Changes to a nanobody against a bacterial carboxymuconolactone decarboxylase family protein

The starting design is a nanobody (VHH) of 125 residues: QVQLVESGGGLVQAGGSLRLACIASGRGLEYYFMAWFRQAPGKEREFVAAIGSEEGTTYYGESVKGRFTISRDNAKNTVYLQMNRLKPEDTAVYFCAAIWIGSRNRGSPSAVDFWGQGTQVTVSS

Its target is a bacterial carboxymuconolactone decarboxylase family protein: MIPKRYQQMHQQHPELMQAYEAFGKAAKEAGPLSPREVALVKLAISLGSGLEGAAHSHCRKALEAGCTPDDLRHVALVSAPTIGFPTMMRARSWVEDVIAKASPADPA

Predicted starting complex, target first:
């Protein structure tokens, strides 16, 4: 899902989207995991679920929450025994997509 | 390339309010915190506020916390800074800034990837 479509959902269905966001907040706060730990868990779930757009979005959310590019890479790598090597390689490519796009500074 | 254009600066009495806007354009805007910095005469640029694109997480400099509110309209690629209870000490040129979301040093001017041209805010006593 692209950010533009998410914004349209807010405009068209504000009550639904308020409830959806409240659910997410409640889930994040339901236990002792730090914001960093929550972001890494959500990234891992999205990588395993196989949806590229969701995986890219969760990579950006994890970086926003203070995770590092190496944290994201490790989440993909550690998944291999659980989701299989080919699936991990696909997940890794999505992580690298985000890291590559988010490196705008040219040291030139 | 990201381009940033600020507006909304001006002269206001102490205790008053102003709302700054920053229109962002270019590719990959979702990969940046949008931020405001300010520079008073003879001083270094100082962090004011920042907001993320995905979660809308906000950060504030200690001197403005409780008085300033940053917000973002991703549909319009616009970031706003609502400045309330302004003090003469808030007099400065205010710069819109874009900072890569993976940056380790987000509150430093050296972490800024793209700057706007700035807008003057003057608070008279």
């Amino acid at each position: 899902m692209i950010p533009k479509r998410y914004q349209q959902m807010h405009q068209q269905h504000p009550e639904l989207m308020q409830a959806y966001e409240a659910f997410g907040k409640a889930a994040k706060e339901a236990g002792p995991l730090s914001p960093r730990e929550v972001a890494l868990v959500k990234l891992a779930i999205s990588l395993g679920s196989g949806l590229e757009g969701a995986a890219h979005s969760h990579c950006r959310k994890a970086l926003e929450a203070g995770c590092t590019p190496d944290d994201l890479r490790h989440v993909a790598l550690v998944s291999a025994p659980t989701i299989g090597f080919p699936t991990m390689m696909r997940a890794r490519s999505w992580v690298e997509d985000v890291i590559a796009k988010a490196s705008p500074a040219d040291p030139a | 390339q990201v381009q940033l254009v600020e507006s909304g600066g001006g002269l206001v009495q102490a205790g008053g309010s102003l709302r700054l806007a920053c229109i962002a354009s270019g590719r990959g805007l979702e990969y940046y915190f949008m931020a405001w910095f300010r520079q008073a005469p003879g001083k270094e640029r100082e962090f004011v506020a920042a907001i993320g694109s995905e979660e809308g997480t906000t950060y504030y400099g200690e001197s403005v916390k409780g008085r300033f509110t940053i917000s973002r309209d991703n549909a319009k690629n616009t970031v706003y800074l609502q400045m309330n209870r302004l003090k003469p000490e808030d007099t400065a040129v205010y710069f819109c800034a874009a900072i890569w979301i993976g940056s380790r040093n987000r509150g430093s001017p050296s972490a800024v990837d793209f700057w706007g041209q700035g807008t003057q805010v003057t608070v008279s006593s």

All structures and binding outcomes here are computed predictions, not measurements. Numbering is sequential along each chain, and residues belong to the binder unless marked as the target's.

The nanobody sits on a largely helical patch. In CDR1, E30 rests on target R60, Y31 lies against target R60, V98, K101 and A102, and F33 meets target E64. In CDR2, E54 and E55 form salt bridges with target R60 and K28 respectively, while the backbone from E54 to T57 hydrogen-bonds to target E64. In CDR3, W100 covers target P69, A102 and P104, and I101 touches target R60 and L63. Each step alters the incumbent, the best design so far.

Step 1. Q: Would Y31F/E55F help or hurt the interaction with the target? A: Hurt, by prediction. Y31 loses its hydroxyl beside target R60, V98, K101 and A102, and E55 loses the charge that pairs with target K28. The variant has no reliable pose, so its new contacts are unknown. The starting design remains the incumbent.

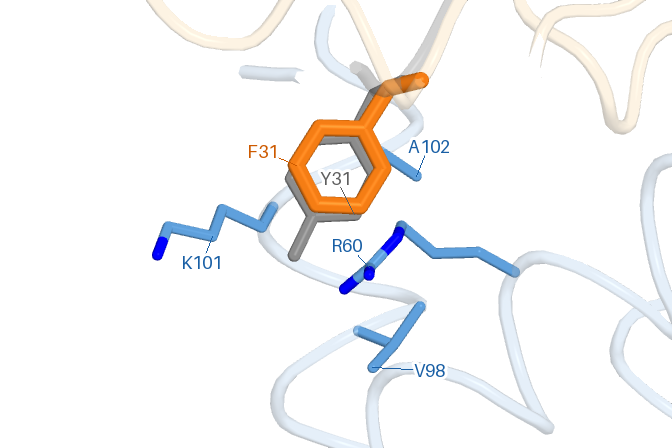
Y31F is shown with the old side chain gray, the new one orange, and target R60, V98, K101 and A102 blue. Here and below, any dashes link polar atoms that lie close in one sampled model; the discussion ignores those that don't recur across predictions.

Step 2. Q: Is E30D/F33N expected to improve, impair or maintain binding? A: It likely impairs it. The acid against target R60 becomes shorter, and a small amide replaces the ring against target E64. Lost packing may be the cost, but there is no trustworthy pose to check. Neither change is kept.

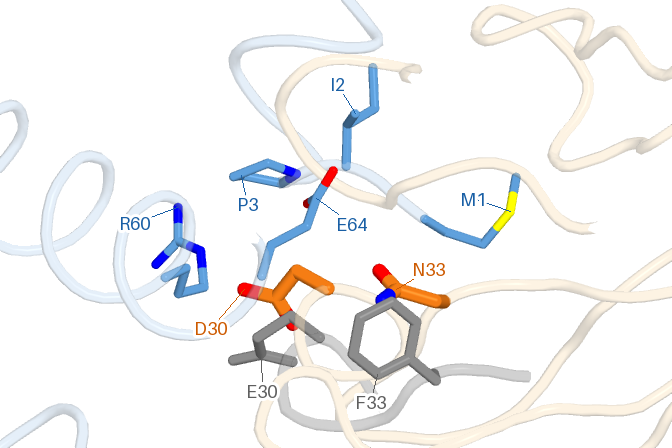
E30D/F33N is shown with target M1, I2, P3, R60 and E64.

Step 3. Q: Is predicted binding better after E55R/D113F, or not? A: Not. It's worse. E55R puts a positive charge near target K28 and K61, which may repel it, while D113 only grazes target P104 to begin with. The variant's placement is uncertain, and the incumbent stands.

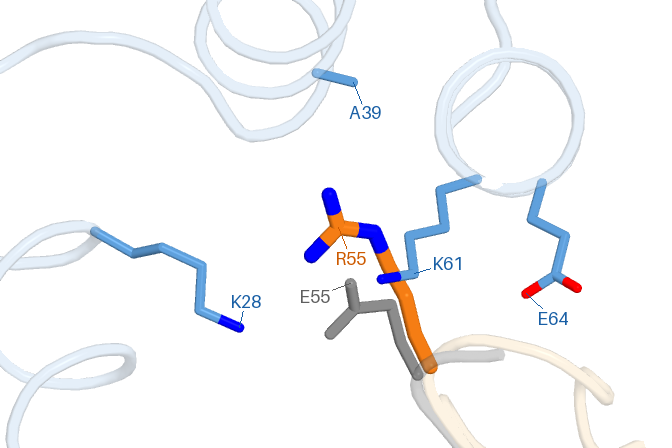
E55R is shown with target K28, K61 and E64.

Step 4. Q: Does Y31F/G52R help or hurt? A: It is predicted to hurt. The hydroxyl of Y31 goes again, and a long, charged side chain replaces a glycine that just brushes target E64. Crowding is possible, though no dependable pose emerges. Both changes are dropped.

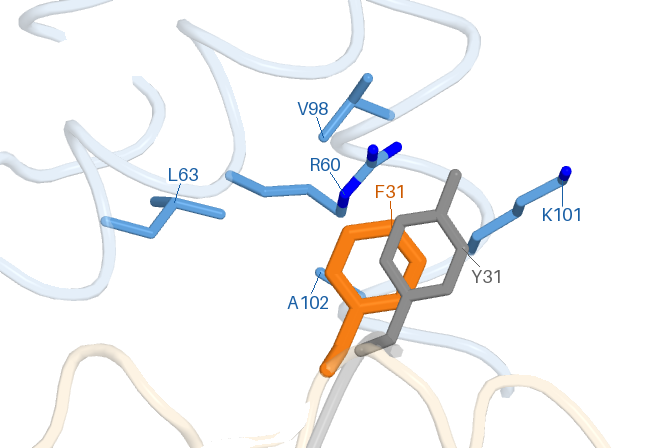
Y31F is shown with target R60, L63, V98, K101 and A102.

Step 5. Q: Would E30W/G52H make a stronger or a weaker candidate? A: Weaker, the prediction suggests. Rings replace both the acid on target R60 and the glycine near target E64. Position 52 may lack room for a side chain, but the pose is unresolved and the changes are not separated. The incumbent stays.

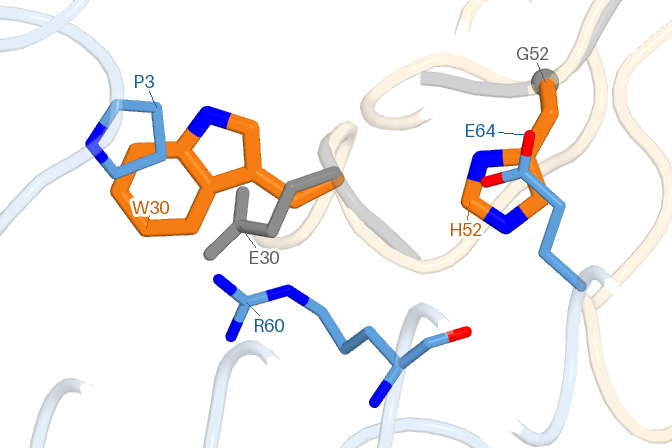
E30W/G52H is laid onto the earlier pose, beside target P3, R60 and E64.

Step 6. Q: Good or bad for binding: G52T/I101R? A: Bad, as modelled. G52 gains a branched side chain, and a positive charge replaces the hydrophobic I101 against target R60 and L63. Crowding or repulsion could explain why no convincing pose appears. The pair is discarded.

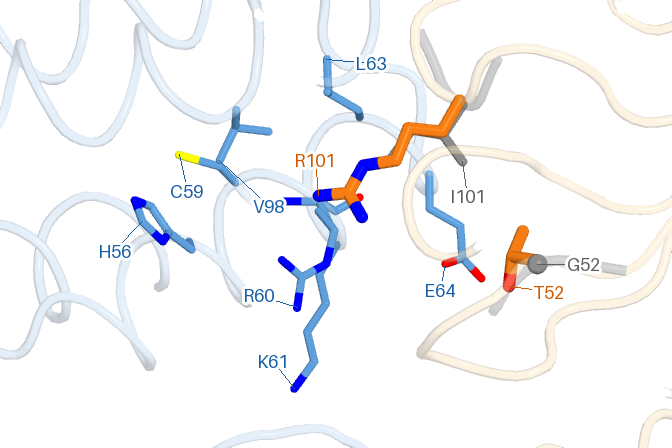
G52T/I101R is laid onto the earlier pose, near target R60, K61, L63 and E64.

Step 7. Q: Would E54L help or hurt the predicted interaction? A: Neither, really. Leucine gives up the salt bridge to target R60 and the hydrogen bond to target S57, and lies against target I2 and K61. Elsewhere, S53 gains a backbone hydrogen bond to target E64 as G56 loses one, and N77 reaches target M1. The trades appear to cancel, and E54 stays.

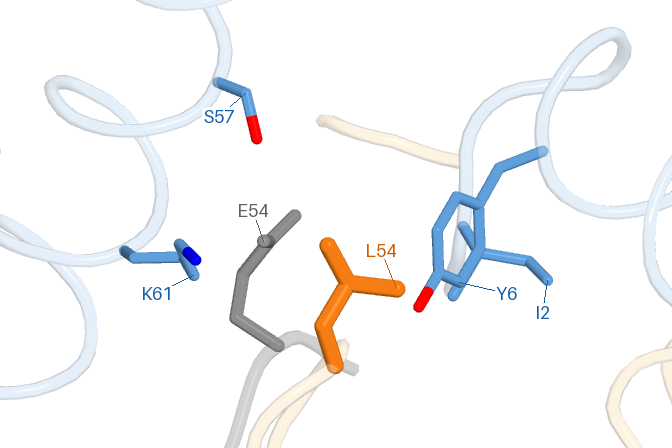
E54L is shown with the old binder laid onto the new pose, near target I2, Y6, S57 and K61.

Step 8. Q: Is Y31F alone expected to improve, impair or maintain binding? A: It likely impairs it. The ring that meets target R60, V98, K101 and A102 remains, yet the binder can no longer be placed reliably. Only the hydroxyl differs, which suggests it matters beside these partly polar neighbors. Y31 is retained.

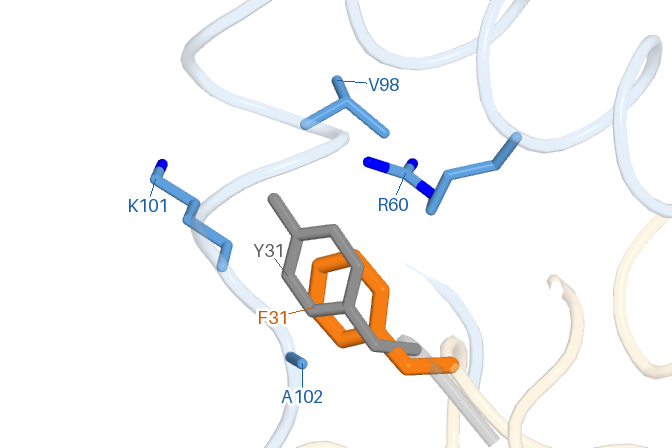
Y31F is shown with target R60, V98, K101 and A102.

Step 9. Q: Is predicted binding better after F33H/S53Q, or not? A: No, it is worse. F33 leans on target E64 and S53 skims it, and the changes make the first more polar and the second longer. With no reliable pose, contacts cannot explain the result. The starting design is still the incumbent.

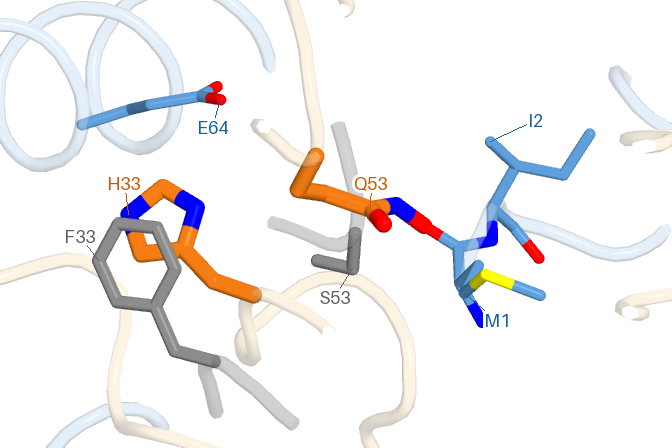
F33H/S53Q is shown with target M1, I2 and E64.

Step 10. Q: Does W100Y help or hurt? A: It helps, by prediction. Tyrosine still covers target A102 and P104, but loses tryptophan's contact with target P69 and its hydrogen bond to the target A102 backbone. The binder shifts, bringing E30 onto target I2 and P3 and M34 onto target M1. The gain may come from this new seating at the target's N-terminus. The variant becomes the incumbent.

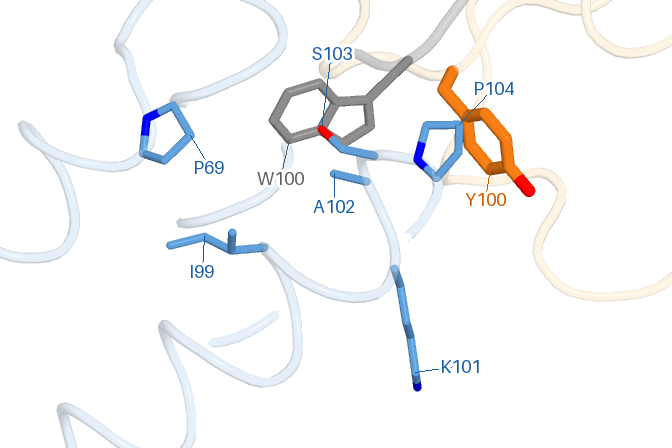
W100Y is shown with target P69, A102, S103 and P104.

Step 11. Q: Would Y31F/I101L make a stronger or a weaker candidate? A: Far weaker, the prediction suggests. I101L reshapes the side chain against target R60, L63 and A102, Y31 loses its hydroxyl, and no credible pose results. Step 8 makes Y31F the likelier cause. Neither change is carried forward.

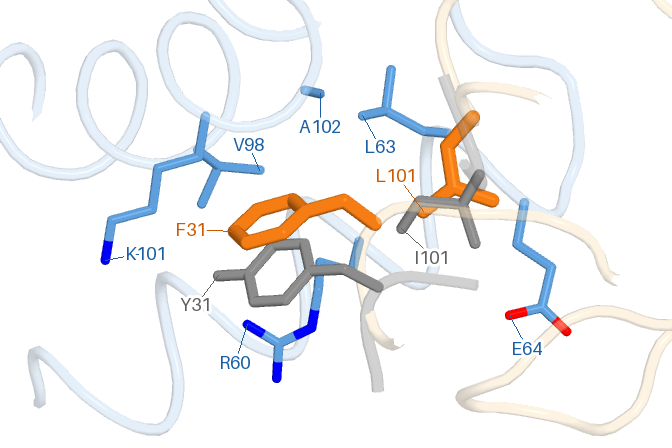
Y31F/I101L is shown with target R60, L63, E64, V98, K101 and A102.

Step 12. Q: Good or bad for binding: E55I/I101L? A: Bad, as modelled. I55 keeps the contacts with target K61 and E64 but cannot form the salt bridge to target K28. L101 stays on target R60 and L63 and trades target A102 for E64. T57 gains hydrogen bonds to target E64, while E30 and M34 lose their N-terminal contacts. Which difference decides the result is unclear, and the incumbent holds.

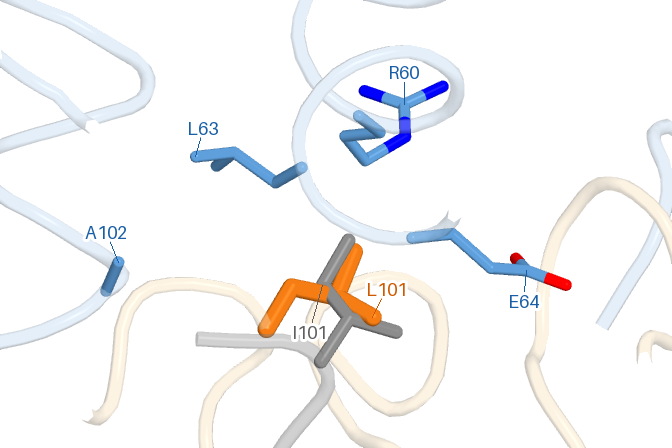
I101L is shown with target R60, L63, E64 and A102.

Step 13. Q: Would I101L/D113H help or hurt the predicted interaction? A: Help. L101 again trades target A102 for E64, with the same N-terminal losses and T57 hydrogen bonds as in step 12. Here E55 is present and adds a salt bridge to target K61, which may account for the difference. Position 113 makes no lasting contact before or after, though an indirect effect is possible. Both changes join W100Y in the incumbent.

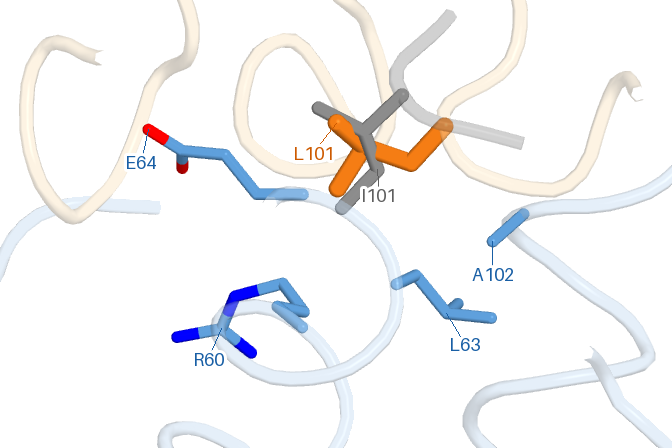
I101L is shown with target R60, L63, E64 and A102.

Step 14. Q: Is Y31D expected to improve, impair or maintain binding? A: It likely impairs it severely. Aspartate forms a salt bridge with target K101 but gives up target R60, V98 and A102. Y100 also slips off target P104, and G102 loses its backbone hydrogen bond to target A102. A charge pair seems a poor substitute for the ring's broad packing, and Y31 stays.

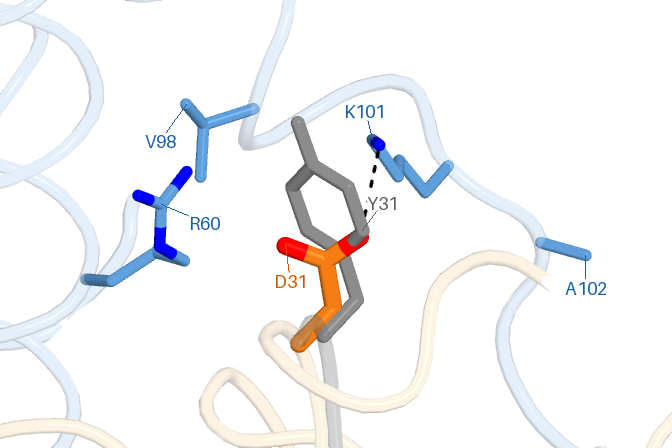
Y31D is shown with target R60, V98, K101 and A102.

Step 15. Q: Is predicted binding better after Y31N/L101E, or not? A: No, it is far worse. The Y31 ring disappears, and an acid replaces the leucine against target R60, L63 and E64. No dependable pose remains, plausibly because both sites lose nonpolar packing. The incumbent is unchanged.

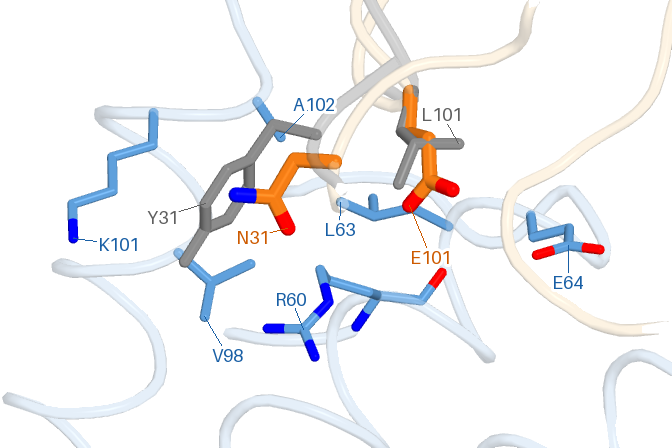
Y31N/L101E is laid onto the earlier pose, near target R60, L63, E64, V98 and K101.

Step 16. Q: Does E30Y/E55G help or hurt? A: It is predicted to help. Where E30 touches target M1 and R60, Y30 also covers target I2 and P3. G55 loses the salt bridges to target K28 and K61 but keeps its backbone hydrogen bond to target E64. Y31 gains a hydrogen bond to target R60, while T57 loses those to target E64. Wider N-terminal packing may outweigh the losses, and glycine may ease the loop's fit, but neither change is tested alone. Both enter the incumbent.

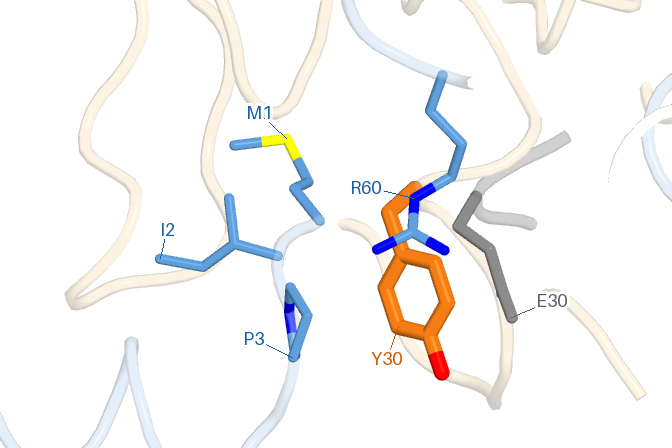
E30Y is shown with target M1, I2, P3 and R60.

Step 17. Q: Would Y31R/F33M make a stronger or a weaker candidate? A: Much weaker, by prediction. Flexible chains replace the Y31 ring beside target R60 and K101 and the F33 ring on target E64. Lost packing and repulsion between positive charges are plausible, though the pose is too uncertain to tell. Neither change is kept.

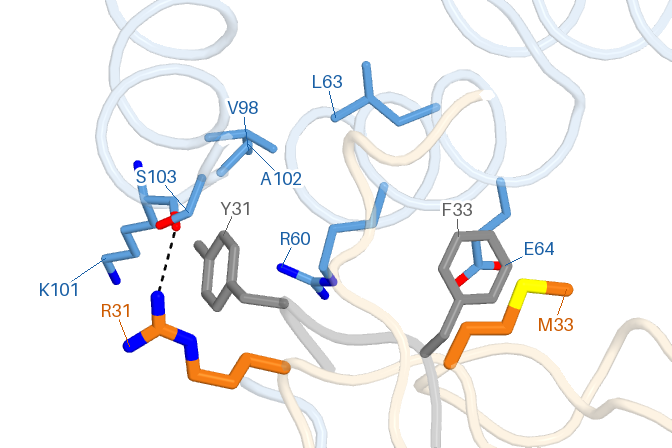
Y31R/F33M is shown with target R60, E64, V98, K101 and A102.

Step 18. Q: Good or bad for binding: Y100W/N105D? A: Neither good nor bad, as modelled. Tryptophan covers target A102, S103 and P104 just as tyrosine does, and position 105 has no stable contact in either form. Tyrosine's earlier advantage may depend on context, or N105D may mask it. The incumbent stands.

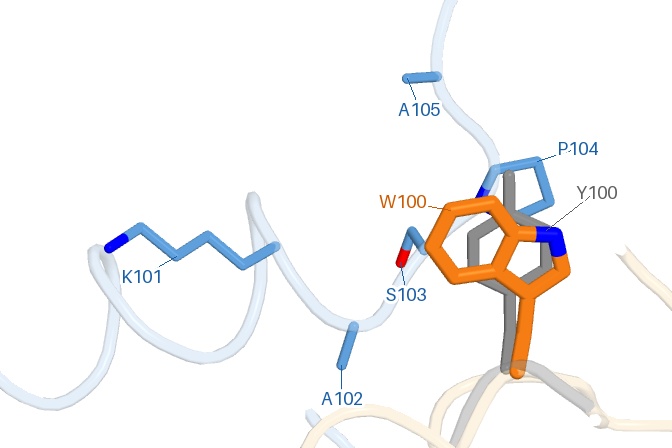
Y100W is shown with target A102, S103 and P104.

The best design overall comes from step 16, carries E30Y/E55G/W100Y/I101L/D113H, and is predicted to bind far better than the start: QVQLVESGGGLVQAGGSLRLACIASGRGLYYYFMAWFRQAPGKEREFVAAIGSEGGTTYYGESVKGRFTISRDNAKNTVYLQMNRLKPEDTAVYFCAAIYLGSRNRGSPSAVHFWGQGTQVTVSS

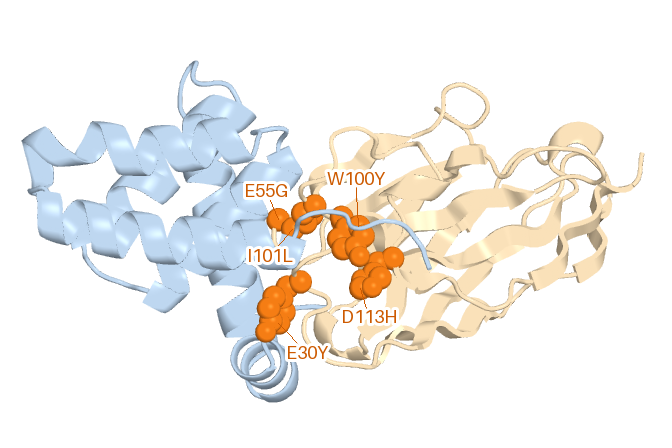
The final complex is shown with the target pale blue, the binder pale orange and the side chains that differ from the start as orange spheres.

The predictions favor a binder that surrounds target R60 and E64 and reaches both the target's N-terminus and its stretch from V98 to P104. The clearest preference is for tyrosine at 31, with both ring and hydroxyl. They also favor an aromatic ring at 100 against target A102 and P104, and an aliphatic side chain at 101 against target R60 and L63. Tyrosine at 30, paired with glycine at 55, suits the nonpolar target M1, I2 and P3. Target E64 is held by F33 and the CDR2 backbone, and the charge at 54 or 55 appears dispensable in some settings.

The predictions disfavor every replacement tried at 31. On the weaker evidence of paired changes, they also argue against adding a side chain at G52, replacing F33, putting a charge at 101, or placing a bulky hydrophobic or positive residue at 55.